# Replacements in a nanobody designed against a divalent cation tolerance protein

The target was the divalent cation tolerance protein from Parvularculaceae.

Target sequence: MTSIIFLYATAPDFETARKIAAALVEKKFAACVNILGGSTSIYRWRGAVETAEEITFIVKTHEGAASSARDLILRLHPYETPCVAALRVDPGASNAAFLDWIRAESGGAPGP

Starting nanobody (VHH), numbered sequentially rather than by an antibody scheme: EVQLVESGGGLVQAGGSLRLSCVASGITLEDDLTAWYRQPPGNERDWVATIFEESTYYADSVKGRFTVSRDNAKNTLYLQMNSLEPEDTATYYCWDNDNQIWGQGTLVTVSS

The two are predicted to dock like this:
Amino acid sequence: MTSIIFLYATAPDFETARKIAAALVEKKFAACVNILGGSTSIYRWRGAVETAEEITFIVKTHEGAASSARDLILRLHPYETPCVAALRVDPGASNAAFLDWIRAESGGAPGP
Amino acid sequence: EVQLVESGGGLVQAGGSLRLSCVASGITLEDDLTAWYRQPPGNERDWVATIFEESTYYADSVKGRFTVSRDNAKNTLYLQMNSLEPEDTATYYCWDNDNQIWGQGTLVTVSS
């Protein structure tokens, strides 16, 4: 059974997140994208602690499309090294019908 | 009529090689995310490899042994399988994500 992958990612603003989300869903690389409210990022960069306001979004997909989805995010993202991280979803602790829906809408379902 | 037709399956000894083909008709593969899946006897269909544009991606179990490629002039997707193991025994299916269609499959049997 194809594993479900959530891509955790950030964007500098809502417009960027929305454009990326639309591209992913339109191409069927993801079943849906949740765009969350703003987040405050505190991180170390080039020896200094910095603070930035970002938009977090979550891409709901599967292992067969996840790497292509990541690469599309990287292509559309304004940052050189954007946050895009894959999280494997535990099928045993998850709603199976929801995971099946993700597969069906992003090309991971078995054929009839 | 839209279809994907796999071929090239057969019986091969462990350590051997085999090349699978998937010919598309009624659709053009060039700009699509296309993939190989496999269904071992008595098991569910598992992701094997994906190609999108110039990028290829592989399941951990086949990395370094399998190579996915596409010949756009022939509208054909390929899977080169090297160093085959008995656990690679499965029906192999071609998938076009953009059109959401499966091929009928080709059986690969790897003997000890």

All structures and effects on binding described here were predicted by computer, and none was measured.

## CDR2 and the target helix around D71

The first step, Y57→I in the binder's CDR2, was predicted to weaken binding greatly. The tyrosine had rested against target S67 and S68 and formed a hydrogen bond to target D71, all on one helix. With isoleucine, the complex could not be modelled reliably. A branched hydrocarbon offers nothing to hydroxyl or carboxylate groups, so it may have been a poor match for this polar surface.

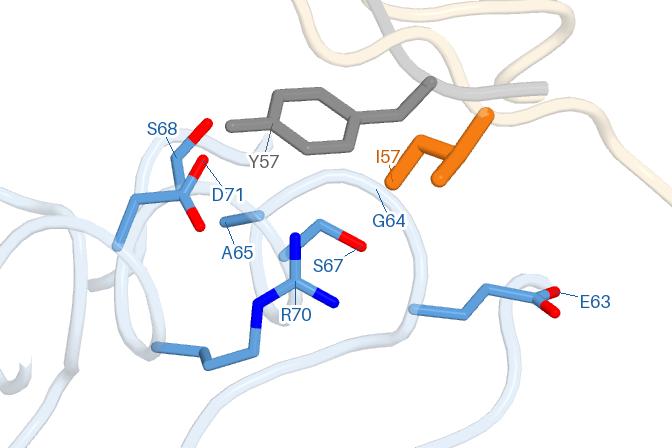
Y57→I near target S67, S68, R70 and D71, with the old side chain in gray, the new one in orange and target residues in blue. Each close-up shows one of several predicted models, with close polar atoms joined by dashes; the text goes by what most predictions agree on, which may be fewer bonds.

With Y57→H, predicted binding was stronger, and this variant became the running best. Histidine kept the contact with target S67 but gave up the tyrosine's packing on S68 and its hydrogen bond to D71. That bond was evidently dispensable. A smaller polar ring may have sat more comfortably here, although the contacts alone did not account for the gain.

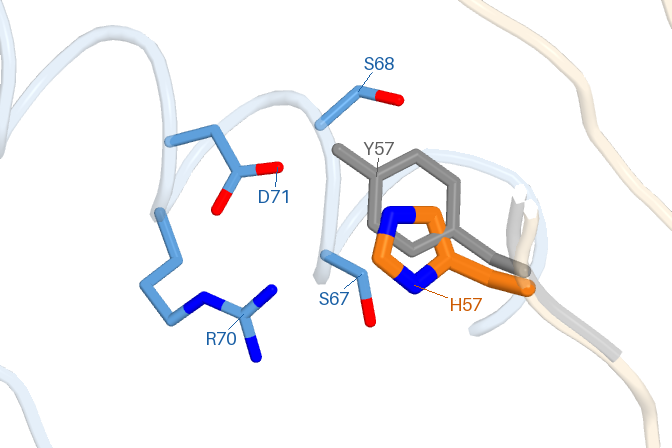
Y57→H with target S67, S68, R70 and D71.

The next step combined S55→L + N97→Y and was predicted to be severely damaging. Binder S55, in CDR2, had only grazed target D71, while N97, in CDR3, had been hydrogen-bonded to the backbone of target K28. No dependable binding arrangement emerged for the variant. Both replacements put a bulkier, more hydrophobic side chain in place of a small polar one, and their effects could not be separated.

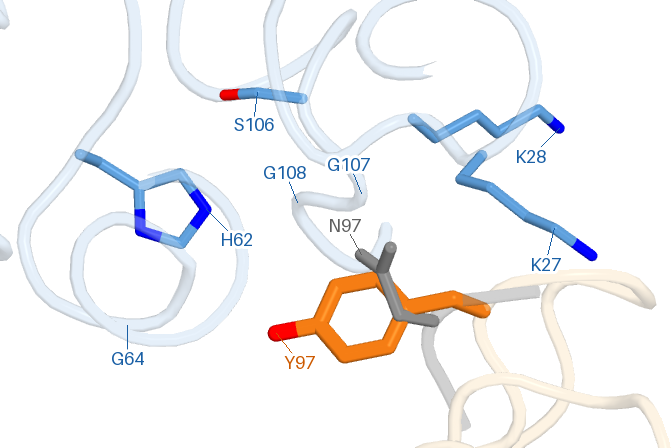
N97→Y among target K27, K28, H62, G64 and S106 to G108.

On its own, S55→H was predicted to diminish binding sharply. Like the serine, the histidine made only marginal contact with target D71, and elsewhere the binder's framework residue W102 lost its packing against target P110. The ring thus added bulk without gaining a partner, but these small changes did little to explain so large a loss.

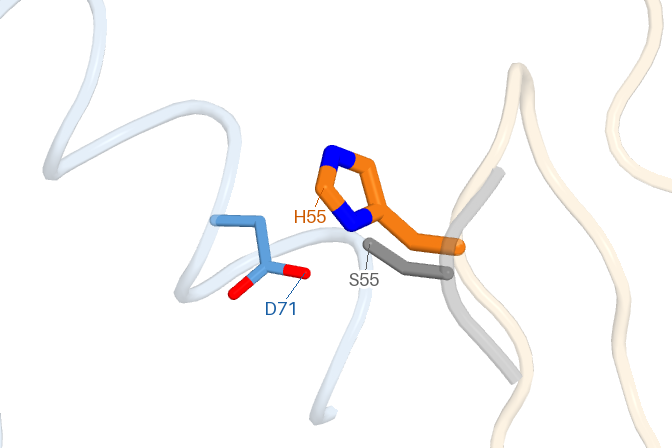
S55→H beside target D71.

## The CDR loops and target K27, K28 and R75

Predicted binding was far weaker after Q100→K in CDR3. The glutamine had lain against target K28, and the lysine variant had no well-defined position on the target. Placing a positive charge next to a target lysine could have caused repulsion, though without a reliable structure this remained an inference.

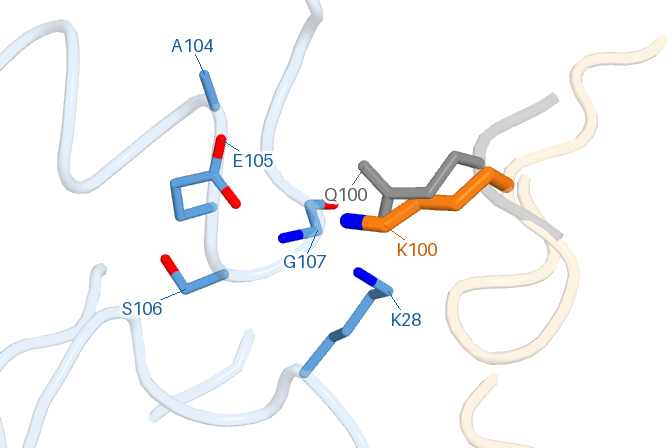
Q100→K near target K28 and A104 to G107.

The pair L33→R + E53→D was predicted to be tolerated, leaving binding about the same, and was not carried forward. In CDR1, arginine preserved the leucine's packing on target F29 and A65, presumably through its aliphatic stem, and added hydrogen bonds to the backbone of target K28 and S106. In CDR2, the shorter aspartate maintained the glutamate's salt bridge to target R75.

Nearby contacts were rearranged. Binder N97 gained a hydrogen bond to the backbone of target K27, and binder Q100 gained one to K28. Meanwhile, target K27 lost its hydrogen bond to the backbone of binder D31 and its packing with binder F52 and D98. These gains and losses may have cancelled out, illustrating that extra hydrogen bonds need not improve an interface.

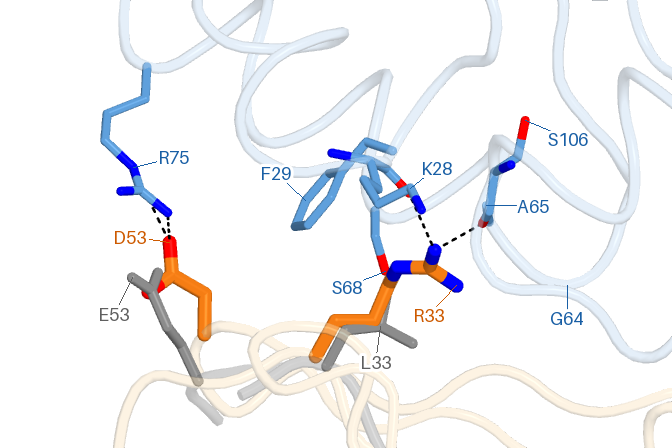
L33→R + E53→D with target K28, F29, G64, A65, S68, R75 and S106.

L29→I + Q100→D was predicted to weaken binding drastically. Binder L29, in CDR1, had made no consistent contact with the target, whereas Q100 had rested on target K28. An aspartate might have been expected to attract that lysine, yet the variant could not be placed on the target with confidence. Since neither charge had helped at position 100, the glutamine's neutral amide and length may have mattered more than electrostatics. An effect of L29→I on the shape of CDR1 was also possible.

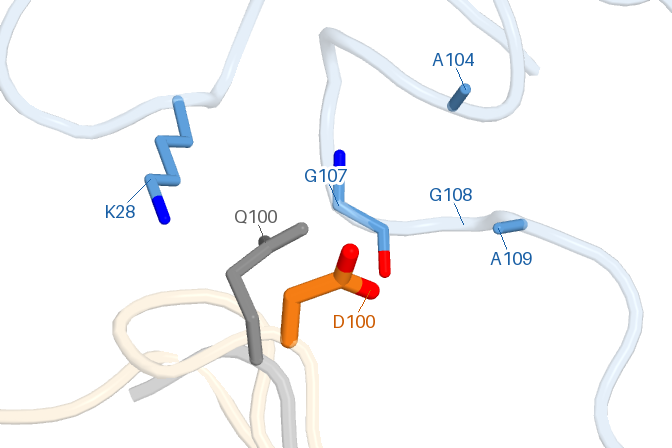
Q100→D near target K28, A104 and G107 to A109.

The replacement E53→Q was predicted to be highly damaging. Glutamine is nearly the same size as glutamate but uncharged, and the salt bridge to target R75 dwindled to a glancing contact. Aspartate had kept that bridge in an earlier, tolerated pair, so the negative charge appeared more important here than the exact length of the side chain.

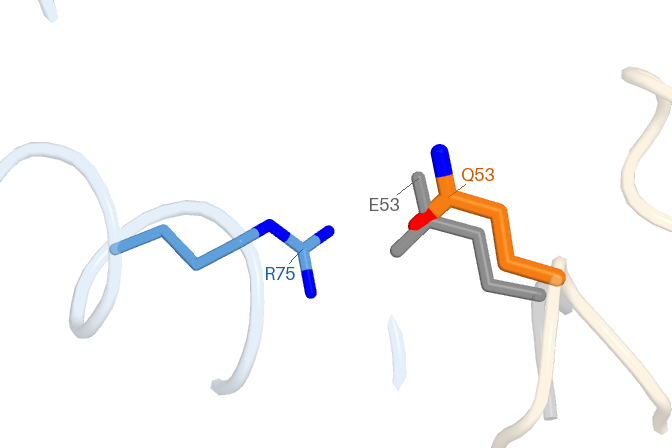
E53→Q opposite target R75.

For L33→G + S55→D, predicted binding was again much weaker. Glycine removed the side chain that had covered target F29 and A65, and the new aspartate brought a negative charge close to target D71. Either the lost packing or the repulsion could have been responsible.

The rest of the interface also shifted. Binder H57 formed a hydrogen bond to target R70, N97 formed one to the backbone of target K27, and W95 packed against target G108. In exchange, binder D31 and F52 lost their contacts with K27, and W95 lost its hydrogen bond to the backbone of target G107.

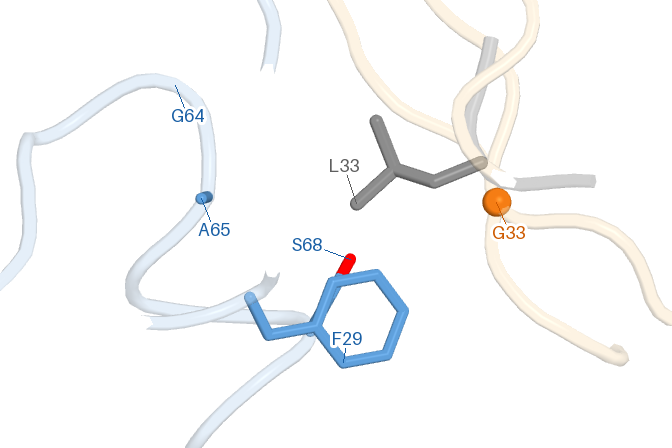
L33→G with target F29, G64, A65 and S68.

D98→R, in CDR3, was predicted to diminish binding substantially. The aspartate had packed against target K27 and formed a salt bridge with it, whereas the arginine merely brushed K28. The backbone hydrogen bond from binder D31 to target K27 also disappeared, as did the packing of binder F52 on target S68. Reversing the charge beside a pair of lysines probably replaced attraction with repulsion and unsettled the neighbouring loops.

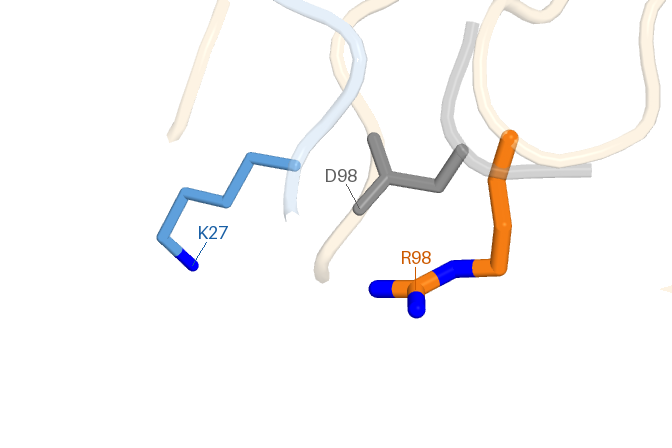
D98→R beside target K27.

Predicted binding became far weaker with N97→Q. The asparagine had been hydrogen-bonded to the backbone of target K28, and the glutamine variant yielded no trustworthy model of the complex. Glutamine carries the same amide on a chain one methylene longer. Together with the earlier pair containing tyrosine, this suggested that the site had little room for anything larger than asparagine.

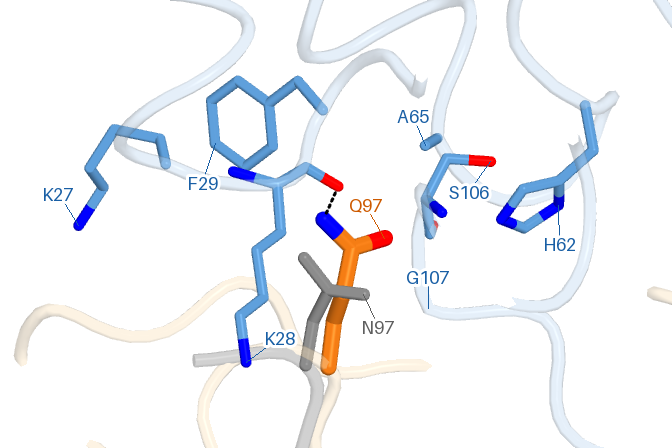
N97→Q among target K27, K28, F29, H62, A65, S106 and G107.

## Binder positions 52 and 98 around target K27 and F29

F52→W, in CDR2, was predicted to boost binding and was adopted into the running best alongside H57. The phenylalanine had packed against target K27, F29 and S68. Tryptophan gave up K27, kept F29 and S68, and reached L72 and R75 on the target helix. Its larger ring system probably covered more of the hydrophobic surface formed by F29, L72 and the stem of R75.

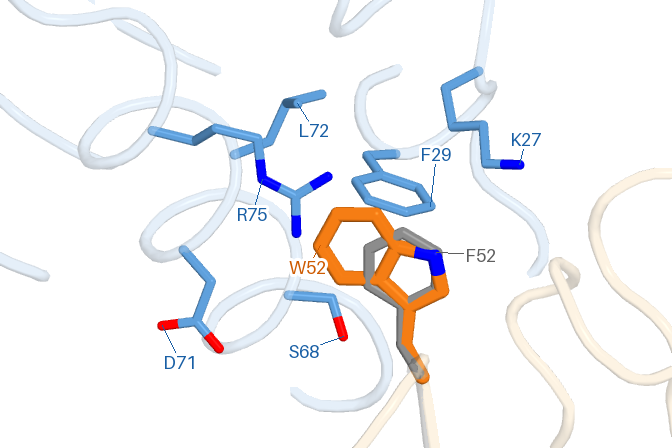
F52→W with target K27, F29, S68, D71, L72 and R75.

In this new background, D98→N was predicted to weaken binding. Asparagine preserves the shape of aspartate without its charge. It lost both the salt bridge and the packing with target K27, retaining only a faint contact with K28, and binder D31 again lost its backbone hydrogen bond to K27. The loss was milder than with arginine, consistent with removal of an attraction costing less than reversal of the charge.

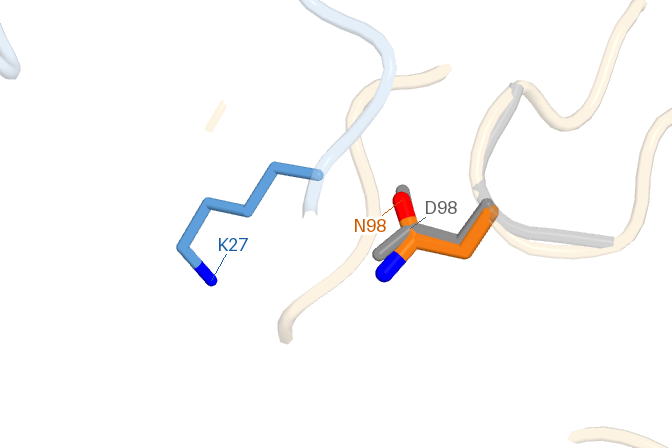
D98→N beside target K27.

Predicted binding was also weaker with W52→Y. Tyrosine returned to the phenylalanine's contacts with target K27, F29 and S68 and did not reach L72 or R75. Binder D98 also stopped packing against K27. An aromatic ring alone therefore seemed insufficient to match tryptophan, whose advantage probably lay in its breadth.

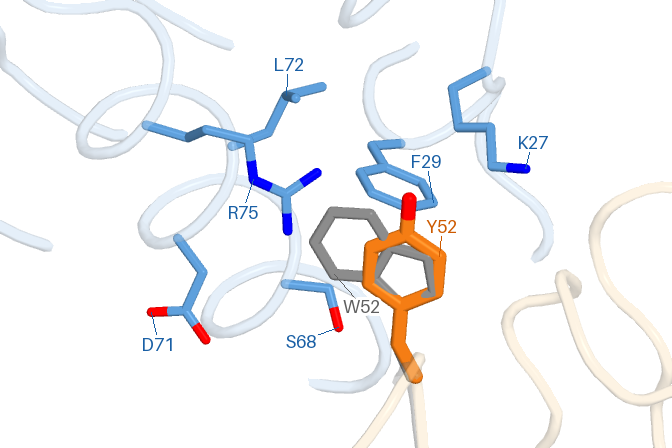
W52→Y with target K27, F29, S68, D71, L72 and R75.

The step W52→R was predicted to be strongly damaging. The tryptophan's contacts with target F29, S68, L72 and R75 gave way to a complex that could not be modelled with any assurance. Arginine is long, but it lacks a broad hydrophobic face, and its positive charge would plausibly have been unwelcome between target K27 and R75.

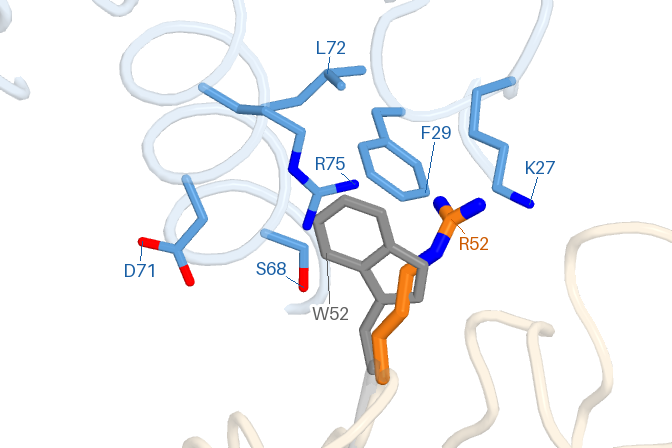
W52→R laid onto the earlier design's pose, with target K27, F29, S68, D71, L72 and R75.

## CDR2 and CDR3 along target G64 to D71 and the lysine pair

Together, S55→T + H57→D were predicted to be advantageous, and both joined W52 in the running best. Where serine had scarcely reached target D71, threonine formed a hydrogen bond to it and packed against both D71 and S67. Aspartate kept the histidine's packing on target S67 and added a hydrogen bond to that residue. The binder's framework residue E44 also gained a hydrogen bond to the backbone of target M1.

Short polar side chains appeared to suit this face of the helix. Threonine may have added just enough bulk while keeping a hydroxyl, but neither replacement was tested alone, so the gain belonged to the pair.

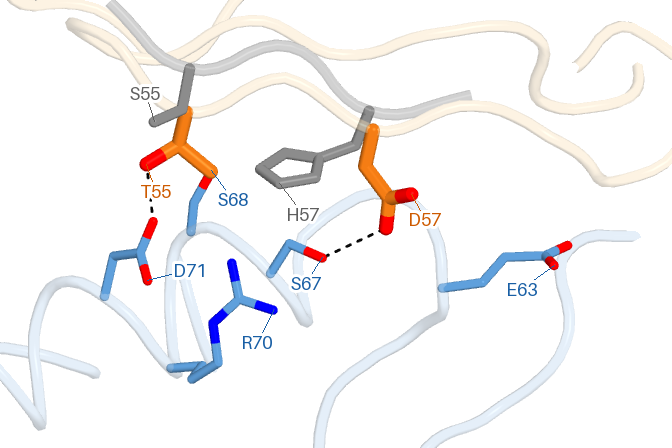
S55→T + H57→D with target E63, S67, S68, R70 and D71.

T50→V + D98→Y was predicted to diminish binding. In CDR2, valine still packed against target G64 but lacked the hydroxyl with which threonine had bonded to its backbone. Tyrosine lay against target K27 and K28 and made a backbone hydrogen bond to K28, but could not supply the salt bridge.

Elsewhere, binder W52 picked up packing on target K27, and W95 on target A109. Binder Q100 traded its packing on K28 for a hydrogen bond to the backbone of target A104, and E44 lost its bond to target M1. The new contacts apparently did not make up for the lost polar interactions, although the cost could not be divided between the replacements.

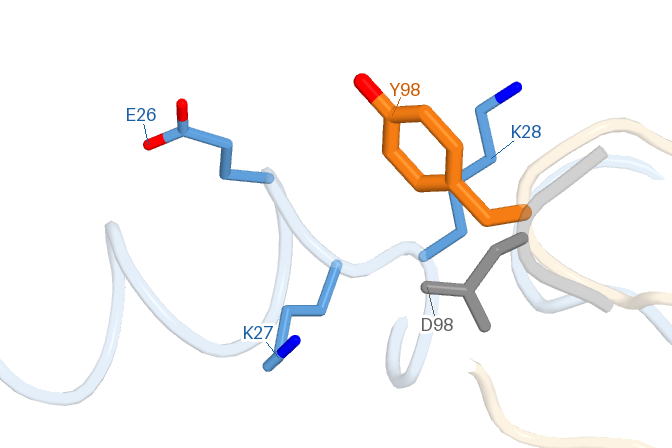
D98→Y near target E26, K27 and K28.

With T50→I + W52→G, predicted binding was far weaker, and no credible bound structure was obtained. Isoleucine removed the hydroxyl that had bonded to the backbone of target G64. Glycine removed the ring that, in the running best, spanned target F29, S68, D71, L72 and R75. Losing that ring was a likely contributor, given the other results at position 52, but isoleucine may have added to the damage.

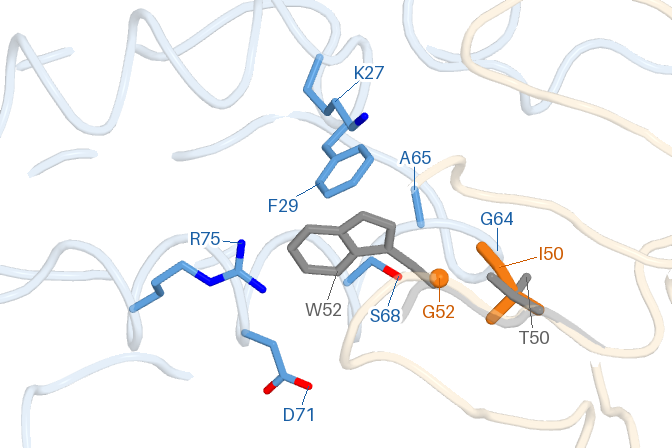
T50→I + W52→G laid onto the earlier design's pose, with target K27, F29, G64, A65, S68, D71 and R75.

## The interface as a whole

The best design overall differed from the start by F52→W + S55→T + Y57→D, all in CDR2, with position 57 having passed through histidine. Its predicted binding was much stronger than that of the starting nanobody, and its interface was modelled with confidence.

Best design: EVQLVESGGGLVQAGGSLRLSCVASGITLEDDLTAWYRQPPGNERDWVATIWEETTDYADSVKGRFTVSRDNAKNTLYLQMNSLEPEDTATYYCWDNDNQIWGQGTLVTVSS

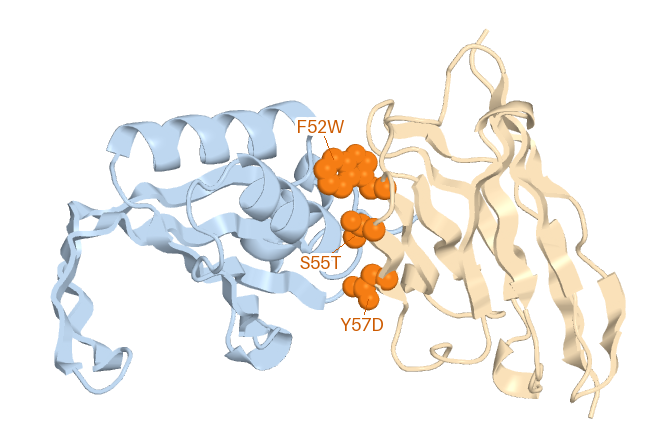
The whole final complex, with the target in pale blue, the binder in pale orange and the side chains that differ from the start as orange spheres.

The predictions favored a broad aromatic side chain at binder position 52, with tryptophan spanning target F29 and L72. They also favored negative charges at positions 53 and 98, opposite target R75 and K27. Along target S67 and D71, the preferred combination was short and polar: threonine at 55 and aspartate at 57.

Around this core, the predictions supported keeping the short amide of N97 and the neutral Q100 beside target K28. Paired replacements gave less direct support for a hydroxyl at 50, facing the backbone of target G64, and for a side chain at 33 able to cover target F29 and A65. Binder D31, E44, D46, W47 and W95 also contacted the target but were never varied.

The predictions disfavored positive charges at 52, 98 and 100, neutral amides in place of the acids at 53 and 98, a longer side chain at 97, histidine at 55 and isoleucine at 57. Leucine or aspartate at 55 and aspartate at 100 also warranted caution, although each appeared only within an unfavorable pair.